Interviewer: What surface of the target does the binder cover?

Designer: A stretch of strands, with neighbouring helices and loops, on a nuclear transport factor 2 family protein from Gammaproteobacteria. All structures and outcomes here are computed by a model, not measured.

Interviewer: The target's sequence is: MDESHCRHLIEHYLQAYNRFDIDAMLAVLAHNVRFENHSGGQLTMVTEGIDAFGELARQSAPLFREREQRLLELIFKDGVVLASIGWRGVFAQDIPDGPGAGTELALQGHSEFAFEDGRIVRIVDRS

The starting nanobody, numbered sequentially rather than by an antibody scheme, is: QLQLVESGGGLVQAGGSLRLSCTASGFFFVMGWFRQGPGKEREFVASINLGGGLTNYADSVKGRFTISRDNAKNTLYLQMNSLKSEDTAVYYCAAGGWMPYLSYDKEERYFYWGKGTRVTVSS

Co-folded model of the target and the binder:
């Protein structure tokens, strides 16, 4: 699969995330997709298969009134794509003893994307 | 919205064990325990993610505490062994969801909280 196709799949996925369109996010994923989240060198979230990822995505979307994974850079290497991403989220509701609704959280992270049969088969988010 | 109810707190001697439970009104991909000792800030204790196989612990409780969940009952557990006086605190159950790139050892990841259950460890 060429770089243009990989870029298209990634951009589709991120744009769907940003508009809260879970079905569109899932449309570019393989049935056996694996998702991982790492923070501080530790694995903090994992799902196996498109159904588990879809459940994760649907439960997480209502937490925010605004969210964005902004693509900063893509590096193509050995059949995978490494993306630098600026993430932000604006909370939809008050967090008890914490930030109020409308509070923004932002950071930069990196995502590894792998592909199989014209679809994203692995997503690894690292910060 | 009151969706999490802790139980199992009480008075226990140092070196003893106690098991906390938290009944949730729904399924949450991320659940955790926090605690607040006398005169201290609330701190992270442990978290557990979807499927029960991915856990994280504060260094102060590693090897002594075990977090687990029963997804069929929407119940979160904290098994506390080898208790120390420093473990005296109000223990809070908390639930949240996926936030890209973030860890779950921070309070702002958790949108739902119980009222807490008191644990006192006597010397």
């Amino acid at each position: 699969m060429d770089e243009s196709h990989c870029r298209h799949l990634i951009e589709h996925y991120l744009q769907a995330y940003n508009r809260f369109d879970i079905d569109a996010m899932l449309a570019v994923l393989a049935h056996n997709v694996r998702f991982e989240n790492h923070s501080g060198g530790q694995l903090t979230m994992v799902t196996e298969g498109i159904d588990a990822f879809g459940e994760l995505a649907r439960q997480s979307a209502p937490l925010f009134r605004e969210r964005e994974q902004r693509l900063l850079e893509l590096i193509f290497k050995d059949g995978v794509v490494l993306a630098s991403i600026g993430w932000r989220g604006v909370f939809a509701q008050d967090i008890p003893d914490g930030p109020g609704a409308g509070t923004e959280l932002a950071l930069q992270g990196h995502s590894e994307f792998a592909f199989e049969d014209g679809r994203i088969v692995r997503i690894v988010d690292r910060s | 919205q009151l969706q999490l109810v802790e139980s199992g707190g009480g008075l226990v001697q140092a070196g003893g064990s106690l098991r906390l439970s938290c009944t949730a009104s729904g399924f949450f991909f991320v659940m955790g325990w926090f605690r607040q000792g006398p005169g201290k800030e609330r701190e992270f204790v442990a978290s557990i993610n979807l499927g029960g196989g991915l856990t994280n612990y504060a260094d102060s409780v590693k090897g002594r505490f075990t977090i687990s969940r029963d997804n069929a009952k929407n119940t979160l557990y904290l098994q506390m062994n080898s208790l120390k006086s420093e473990d005296t605190a109000v223990y809070y159950c908390a639930a949240g969801g996926w936030m890209p790139y973030l860890s779950y050892d921070k309070e702002e990841r958790y949108f739902y909280w119980g009222k807490g259950t008191r644990v006192t460890v006597s010397s």

Each step is compared with the baseline, the best design so far. What does serine in place of Leu54, in the binder's CDR2 loop, do?

Designer: Predicted binding is reduced. Neither version has a reliable placement on the target, so contacts cannot explain why. Leucine stays.

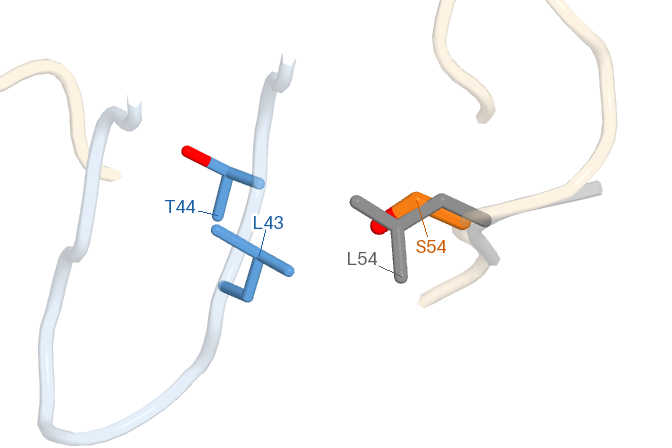
Serine (orange) in place of Leu54 (gray) near target Leu43 and Thr44 (blue), with the old binder laid onto the new pose. Only one of the repeated predictions is pictured each time, with dashes for its possible hydrogen bonds; some don't hold up in repeat predictions, and the text doesn't count them.

Interviewer: And tyrosine in place of Pro100, in CDR3?

Designer: It ranks worse, and proline stays. A small, rigid residue becomes a large aromatic one, but again the poses are too uncertain to interpret.

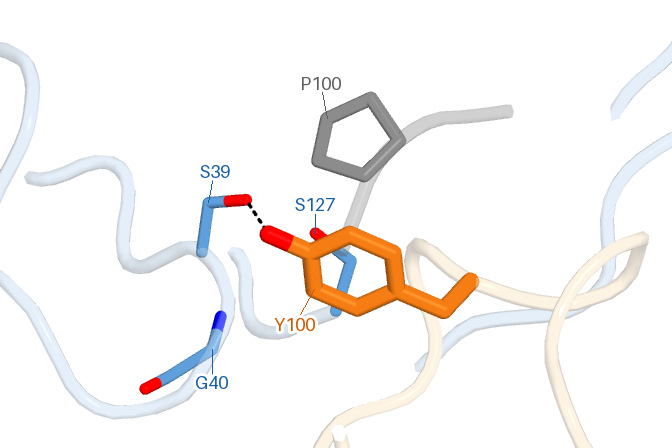
Tyrosine in place of Pro100 near target Ser39, Gly40 and Ser127, with the old binder laid onto the new pose.

Interviewer: What about serine in place of Leu50, in CDR2?

Designer: Predicted binding is greatly improved, and this becomes the baseline. The model now settles on a pose, with Ser50 resting against target Val46 and hydrogen bonding to its backbone. A small polar side chain probably suits this exposed strand backbone, to which leucine's side chain cannot bond.

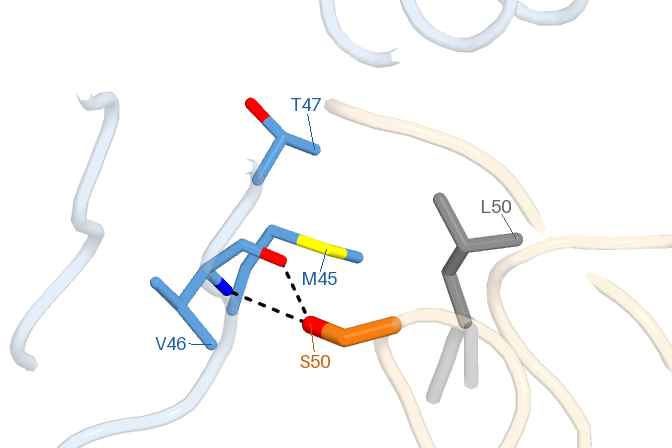
Serine in place of Leu50, with target Met45, Val46 and Thr47.

Interviewer: Suppose a step combines threonine in place of Val30 in CDR1, serine in place of Leu54, and serine in place of Leu102 in CDR3?

Designer: Predicted binding is about unchanged, so none is kept. Position 30 grazes target Met45 either way. The serines loosen the leucines' packing, on target Leu43 to Met45 at position 54 and on target Leu107 at position 102. Binder Phe29 and Met99 gain packing while Asn49 and Ser50 lose hydrogen bonds, so gains and losses may cancel.

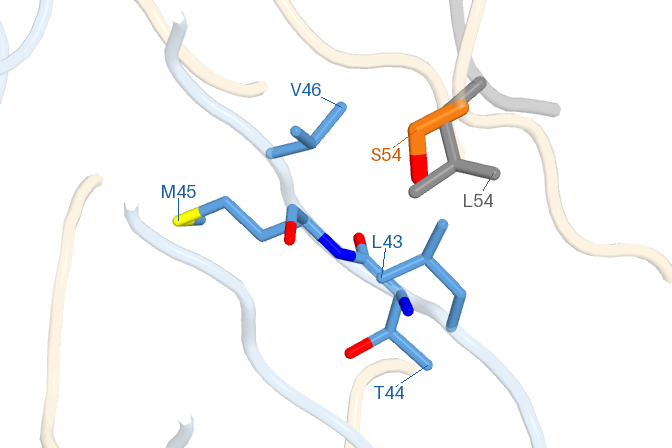
Serine in place of Leu54, with target Leu43 through Val46.

Interviewer: And serine in place of Leu54 alone, on this baseline?

Designer: It is inferior by the score. Serine bonds to the backbone of target Leu43 but gives up leucine's packing along Leu43 to Met45. Binder Ser50 and Tyr104 also lose their bonds to target Val46 and Gln42, apparently too high a price.

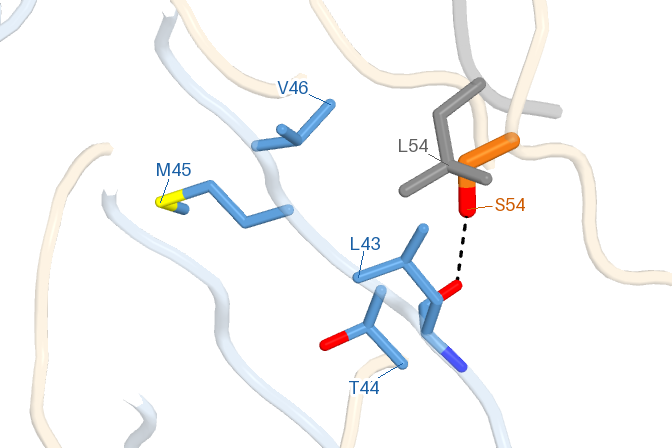
Serine in place of Leu54, beside target Leu43, Thr44, Met45 and Val46.

Interviewer: How does histidine in place of Pro100 fare?

Designer: It is far less likely to bind, by the model. Proline lies against target Trp87, whereas histidine leaves the binder without a dependable pose. Proline may both fit that aromatic ring and hold CDR3 in shape.

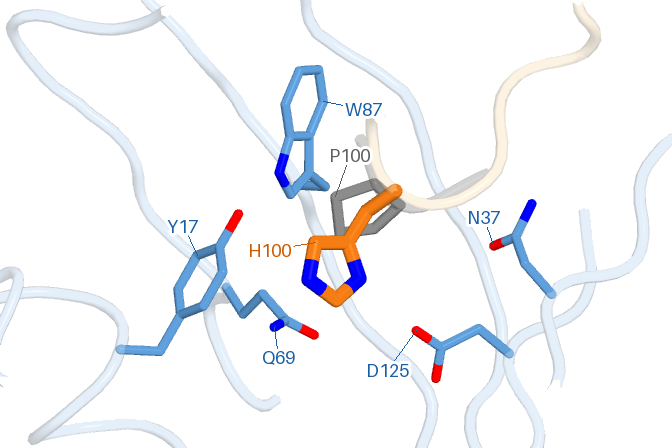
Histidine in place of Pro100, with target Tyr17, Gln69 and Trp87.

Interviewer: What about asparagine in place of Tyr104, also in CDR3?

Designer: That is predicted to destabilize the complex. Tyrosine covers target Gln42 and Thr44 and hydrogen bonds to Gln42. The shorter asparagine keeps Thr44 and bonds to its backbone, but loses Gln42. Binder Ser50 also lets go of target Val46, which may contribute.

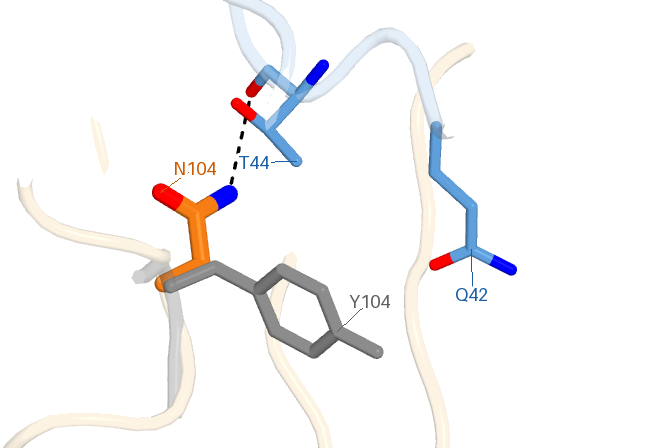
Asparagine in place of Tyr104, with target Gln42 and Thr44.

Interviewer: And methionine in place of Pro100?

Designer: It ranks worse. Methionine keeps target Trp87 and also reaches Tyr17 and Gln69, yet the backbones of binder Phe27 and Phe29 lose their bonds to target Gln59. Extra reach seems a poor substitute for proline's rigidity, which would fit the tyrosine and histidine results too.

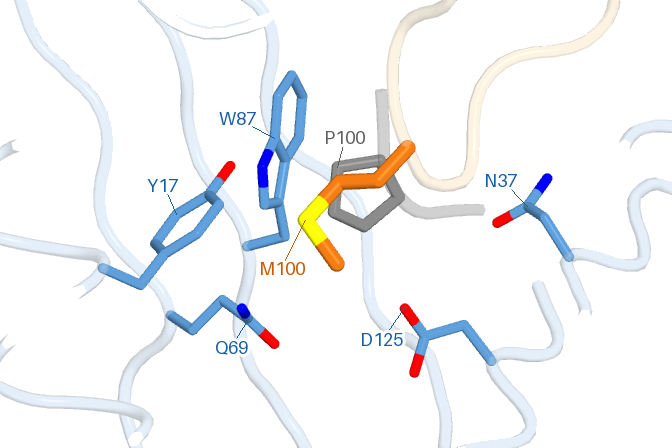
Methionine in place of Pro100, with target Tyr17, Gln69 and Trp87.

Interviewer: What happens with tryptophan in place of Leu54?

Designer: Predicted binding is sharply reduced. Leucine lies along target Leu43 to Met45, but with tryptophan the model cannot place the binder reliably. The double ring may be too bulky beside that strand.

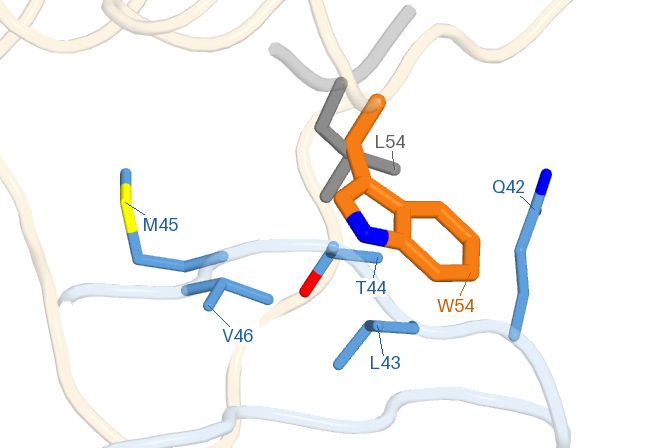
Tryptophan in place of Leu54, with target Gln42 through Val46.

Interviewer: How about threonine in place of Val30, serine in place of Leu102, and lysine in place of Glu107 in CDR3?

Designer: The combination ranks far better, and all three join Ser50 in the baseline. Glu107 only brushes target Ile95 and Asp97, whereas lysine lies against Asp97 and bonds to its backbone, plausibly turning charge repulsion into attraction. Ser102 trades packing on target Leu107 for a bond from its own backbone to target Asn37, and Thr30 still grazes target Met45. This step alone cannot divide the credit.

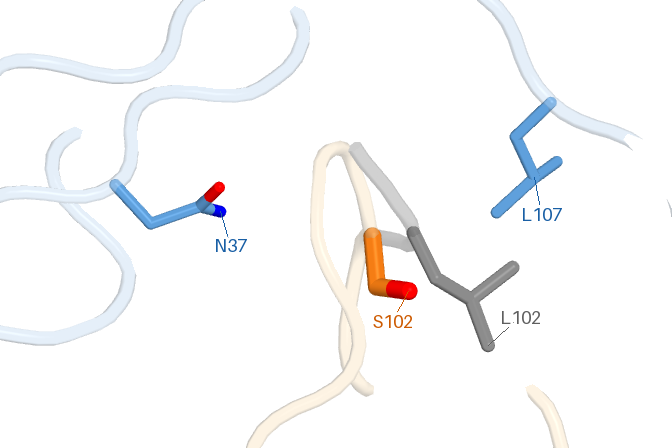
Serine in place of Leu102, with target Asn37 and Leu107.

Interviewer: And methionine in place of Ser50?

Designer: The model finds it less likely to bind. Serine's packing and hydrogen bond at target Val46 vanish, and methionine finds no lasting partner. Like leucine, it seems too large and nonpolar here, so serine stays.

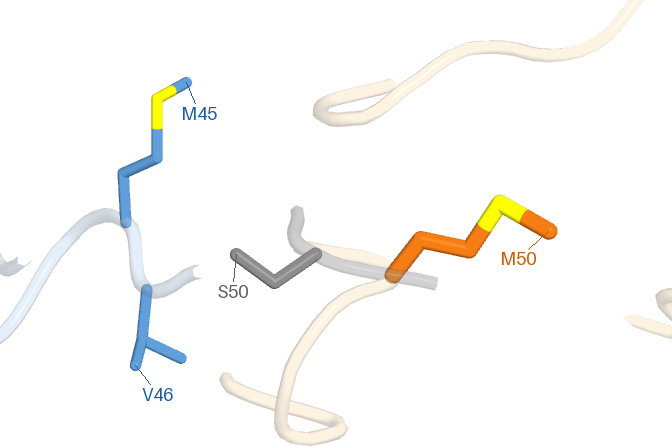
Methionine in place of Ser50, with target Met45 and Val46.

Interviewer: What does serine in place of Leu54 do on the present baseline?

Designer: Predicted binding is improved, and the edit is kept. Leucine's broad packing narrows to target Leu43, whose backbone now bonds to the serine. Binder Asn49 moves its bond from the backbone of target Thr44 to that of Leu43, and binder Thr30 takes over at Thr44. This network may explain why an edit that ranks worse alongside Val30 helps here.

The design also differs from the earlier Thr30, Ser54 and Ser102 variant only by Lys107. That variant merely ties an older baseline, so the lysine matters in this setting.

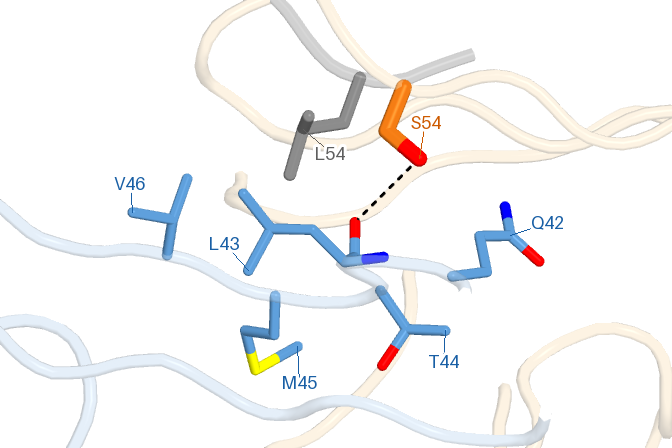
Serine in place of Leu54, with target Gln42 through Val46.

Interviewer: Within CDR3, what about methionine in place of Pro100, leucine in place of Tyr104, and leucine in place of Phe111?

Designer: Together they are far inferior by the score. Met100 again reaches more of the target, but Leu104 retains little of tyrosine's contact with target Thr44 and Met45. Leu111 keeps target Leu63 and adds Pro62, yet loses Phe64, Phe91 and Ile95, a hydrophobic patch suited to an aromatic ring. Binder Thr30, Asn49 and Ser50 lose their strand bonds too. No single edit can take the blame.

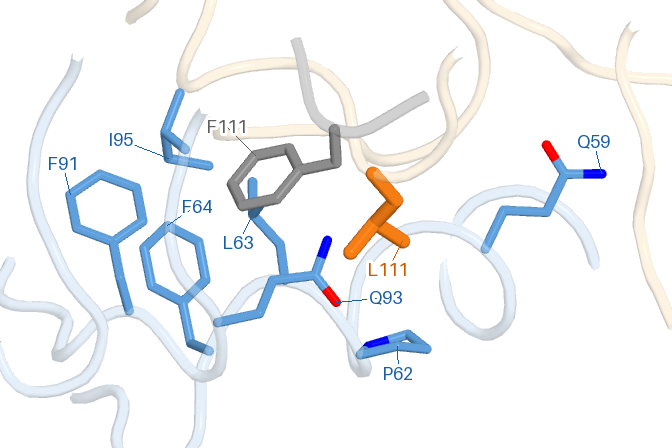
Leucine in place of Phe111, with target Pro62, Leu63, Phe64, Phe91 and Ile95.

Interviewer: And isoleucine in place of Thr55, in CDR2?

Designer: It is predicted to destabilize the complex greatly. Threonine only skims target Gln42 and isoleucine makes no consistent contact, so direct contacts hardly explain the drop. Binder Asn49 and Ser50 lose their bonds to the target backbone, suggesting that the loop shifts.

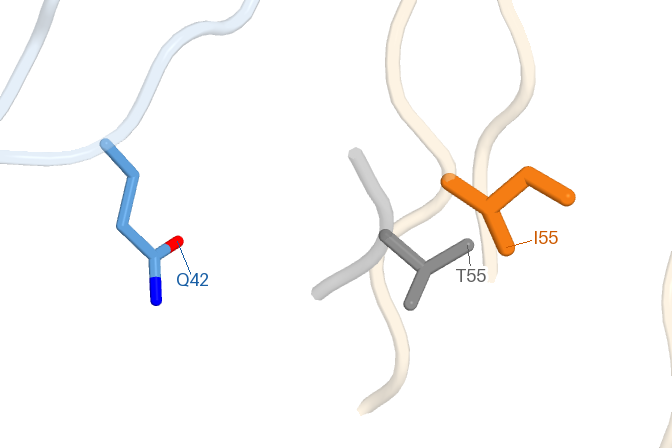
Isoleucine in place of Thr55, with target Gln42.

Interviewer: What about histidine in place of Thr55?

Designer: It ranks about the same, so threonine stays. Histidine also skims target Gln42, and although some contacts elsewhere go, the Asn49 and Ser50 bonds survive. Polarity may matter more than shape here.

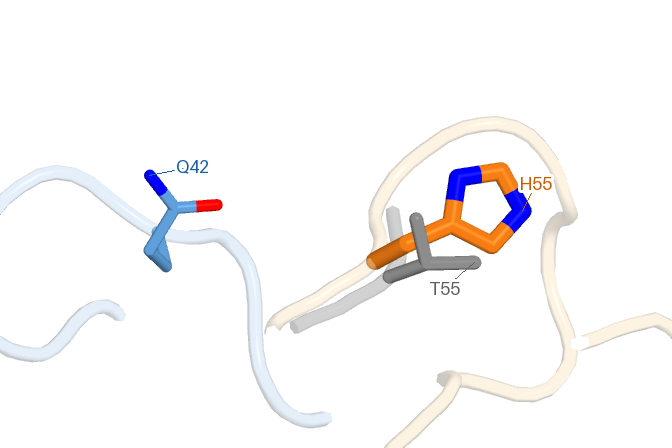
Histidine in place of Thr55, with target Gln42.

Interviewer: Across the three loops, how do leucine in place of Phe27, leucine in place of Asn49, and isoleucine in place of Tyr101 fare?

Designer: Predicted binding is greatly reduced, and the pose becomes uncertain. In the baseline, Phe27's backbone bonds to target Gln59, and Asn49 bonds to the backbone of target Leu43. Tyr101 nestles among target strand residues including Ile85, Trp87 and His110, and bonds to Ser111. The replacements offer neither rings nor polar groups, though their separate effects are unknown.

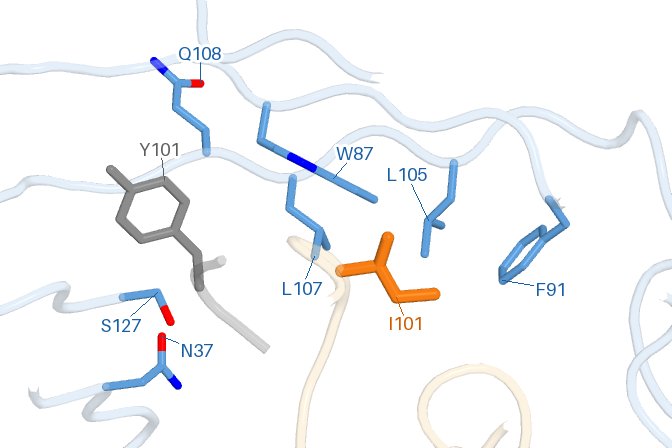
Isoleucine in place of Tyr101 near target Asn37, Trp87 and Ser127, with the variant laid onto the earlier design's pose.

Interviewer: And aspartate in place of Phe29 in CDR1, with glycine in place of Met99 and histidine in place of Tyr101 in CDR3?

Designer: That ranks far worse, with no trustworthy pose. In the baseline, Phe29 lies between target Met45 and Thr47 and the helix bearing Leu56, while Met99 meets target Phe64, Trp87, Phe91, Leu105 and Leu107. Adding a charge, deleting a side chain and shrinking Tyr101's ring probably strip away hydrophobic packing, but the step does not separate them.

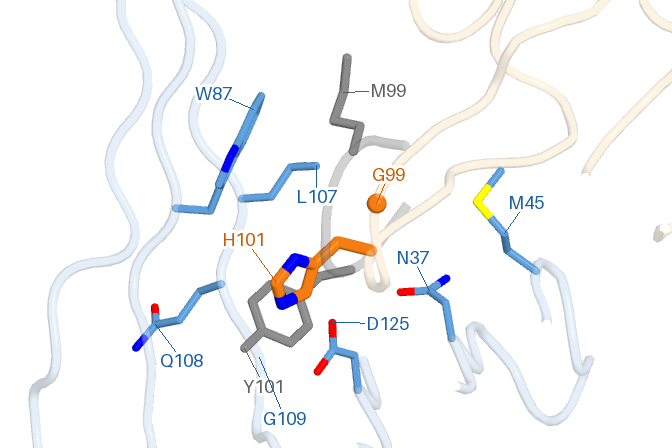
Histidine in place of Tyr101 and glycine in place of Met99 near target Trp87, Leu107 and Asp125, with the variant laid onto the earlier design's pose.

Interviewer: Which design ranks best overall?

Designer: The one carrying Thr30, Ser50, Ser54, Ser102 and Lys107. It ranks far better than the start, and its predicted interface is confident. Its sequence is: QLQLVESGGGLVQAGGSLRLSCTASGFFFTMGWFRQGPGKEREFVASINSGGGSTNYADSVKGRFTISRDNAKNTLYLQMNSLKSEDTAVYYCAAGGWMPYSSYDKKERYFYWGKGTRVTVSS

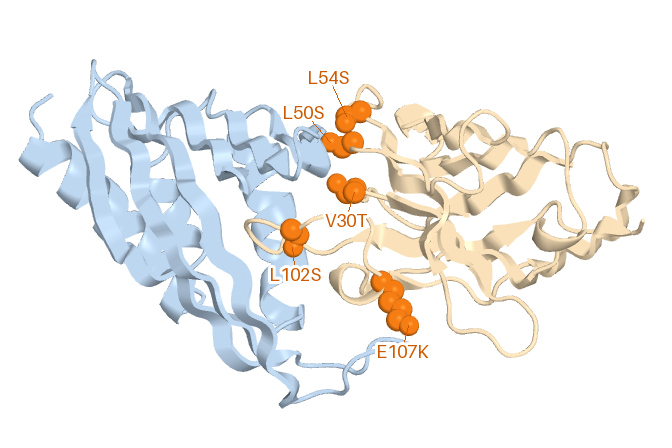
The whole final complex, with the target pale blue, the binder pale orange and the side chains that differ from the start as orange spheres.

Interviewer: So what does this target want from a binder?

Designer: The predictions favor a hydrophobic centre built from binder Phe29, Trp98, Met99, Tyr101 and Phe111. Trp98 is never varied and the others change only in groups, so that reading rests largely on their contacts. Proline is preferred at 100, against target Trp87, and tyrosine at 104, over target Thr44.

Along the target strand from Leu43 to Val46, they favor small polar side chains that bond to backbone: binder Thr30, Asn49, Ser50 and, once the other kept edits are present, Ser54. They also favor lysine at 107, facing target Asp97, and a polar residue at 55.

They disfavor large nonpolar residues at 50, tryptophan at 54, isoleucine at 55, glutamate at 107, replacing Pro100, and trimming several central side chains at once.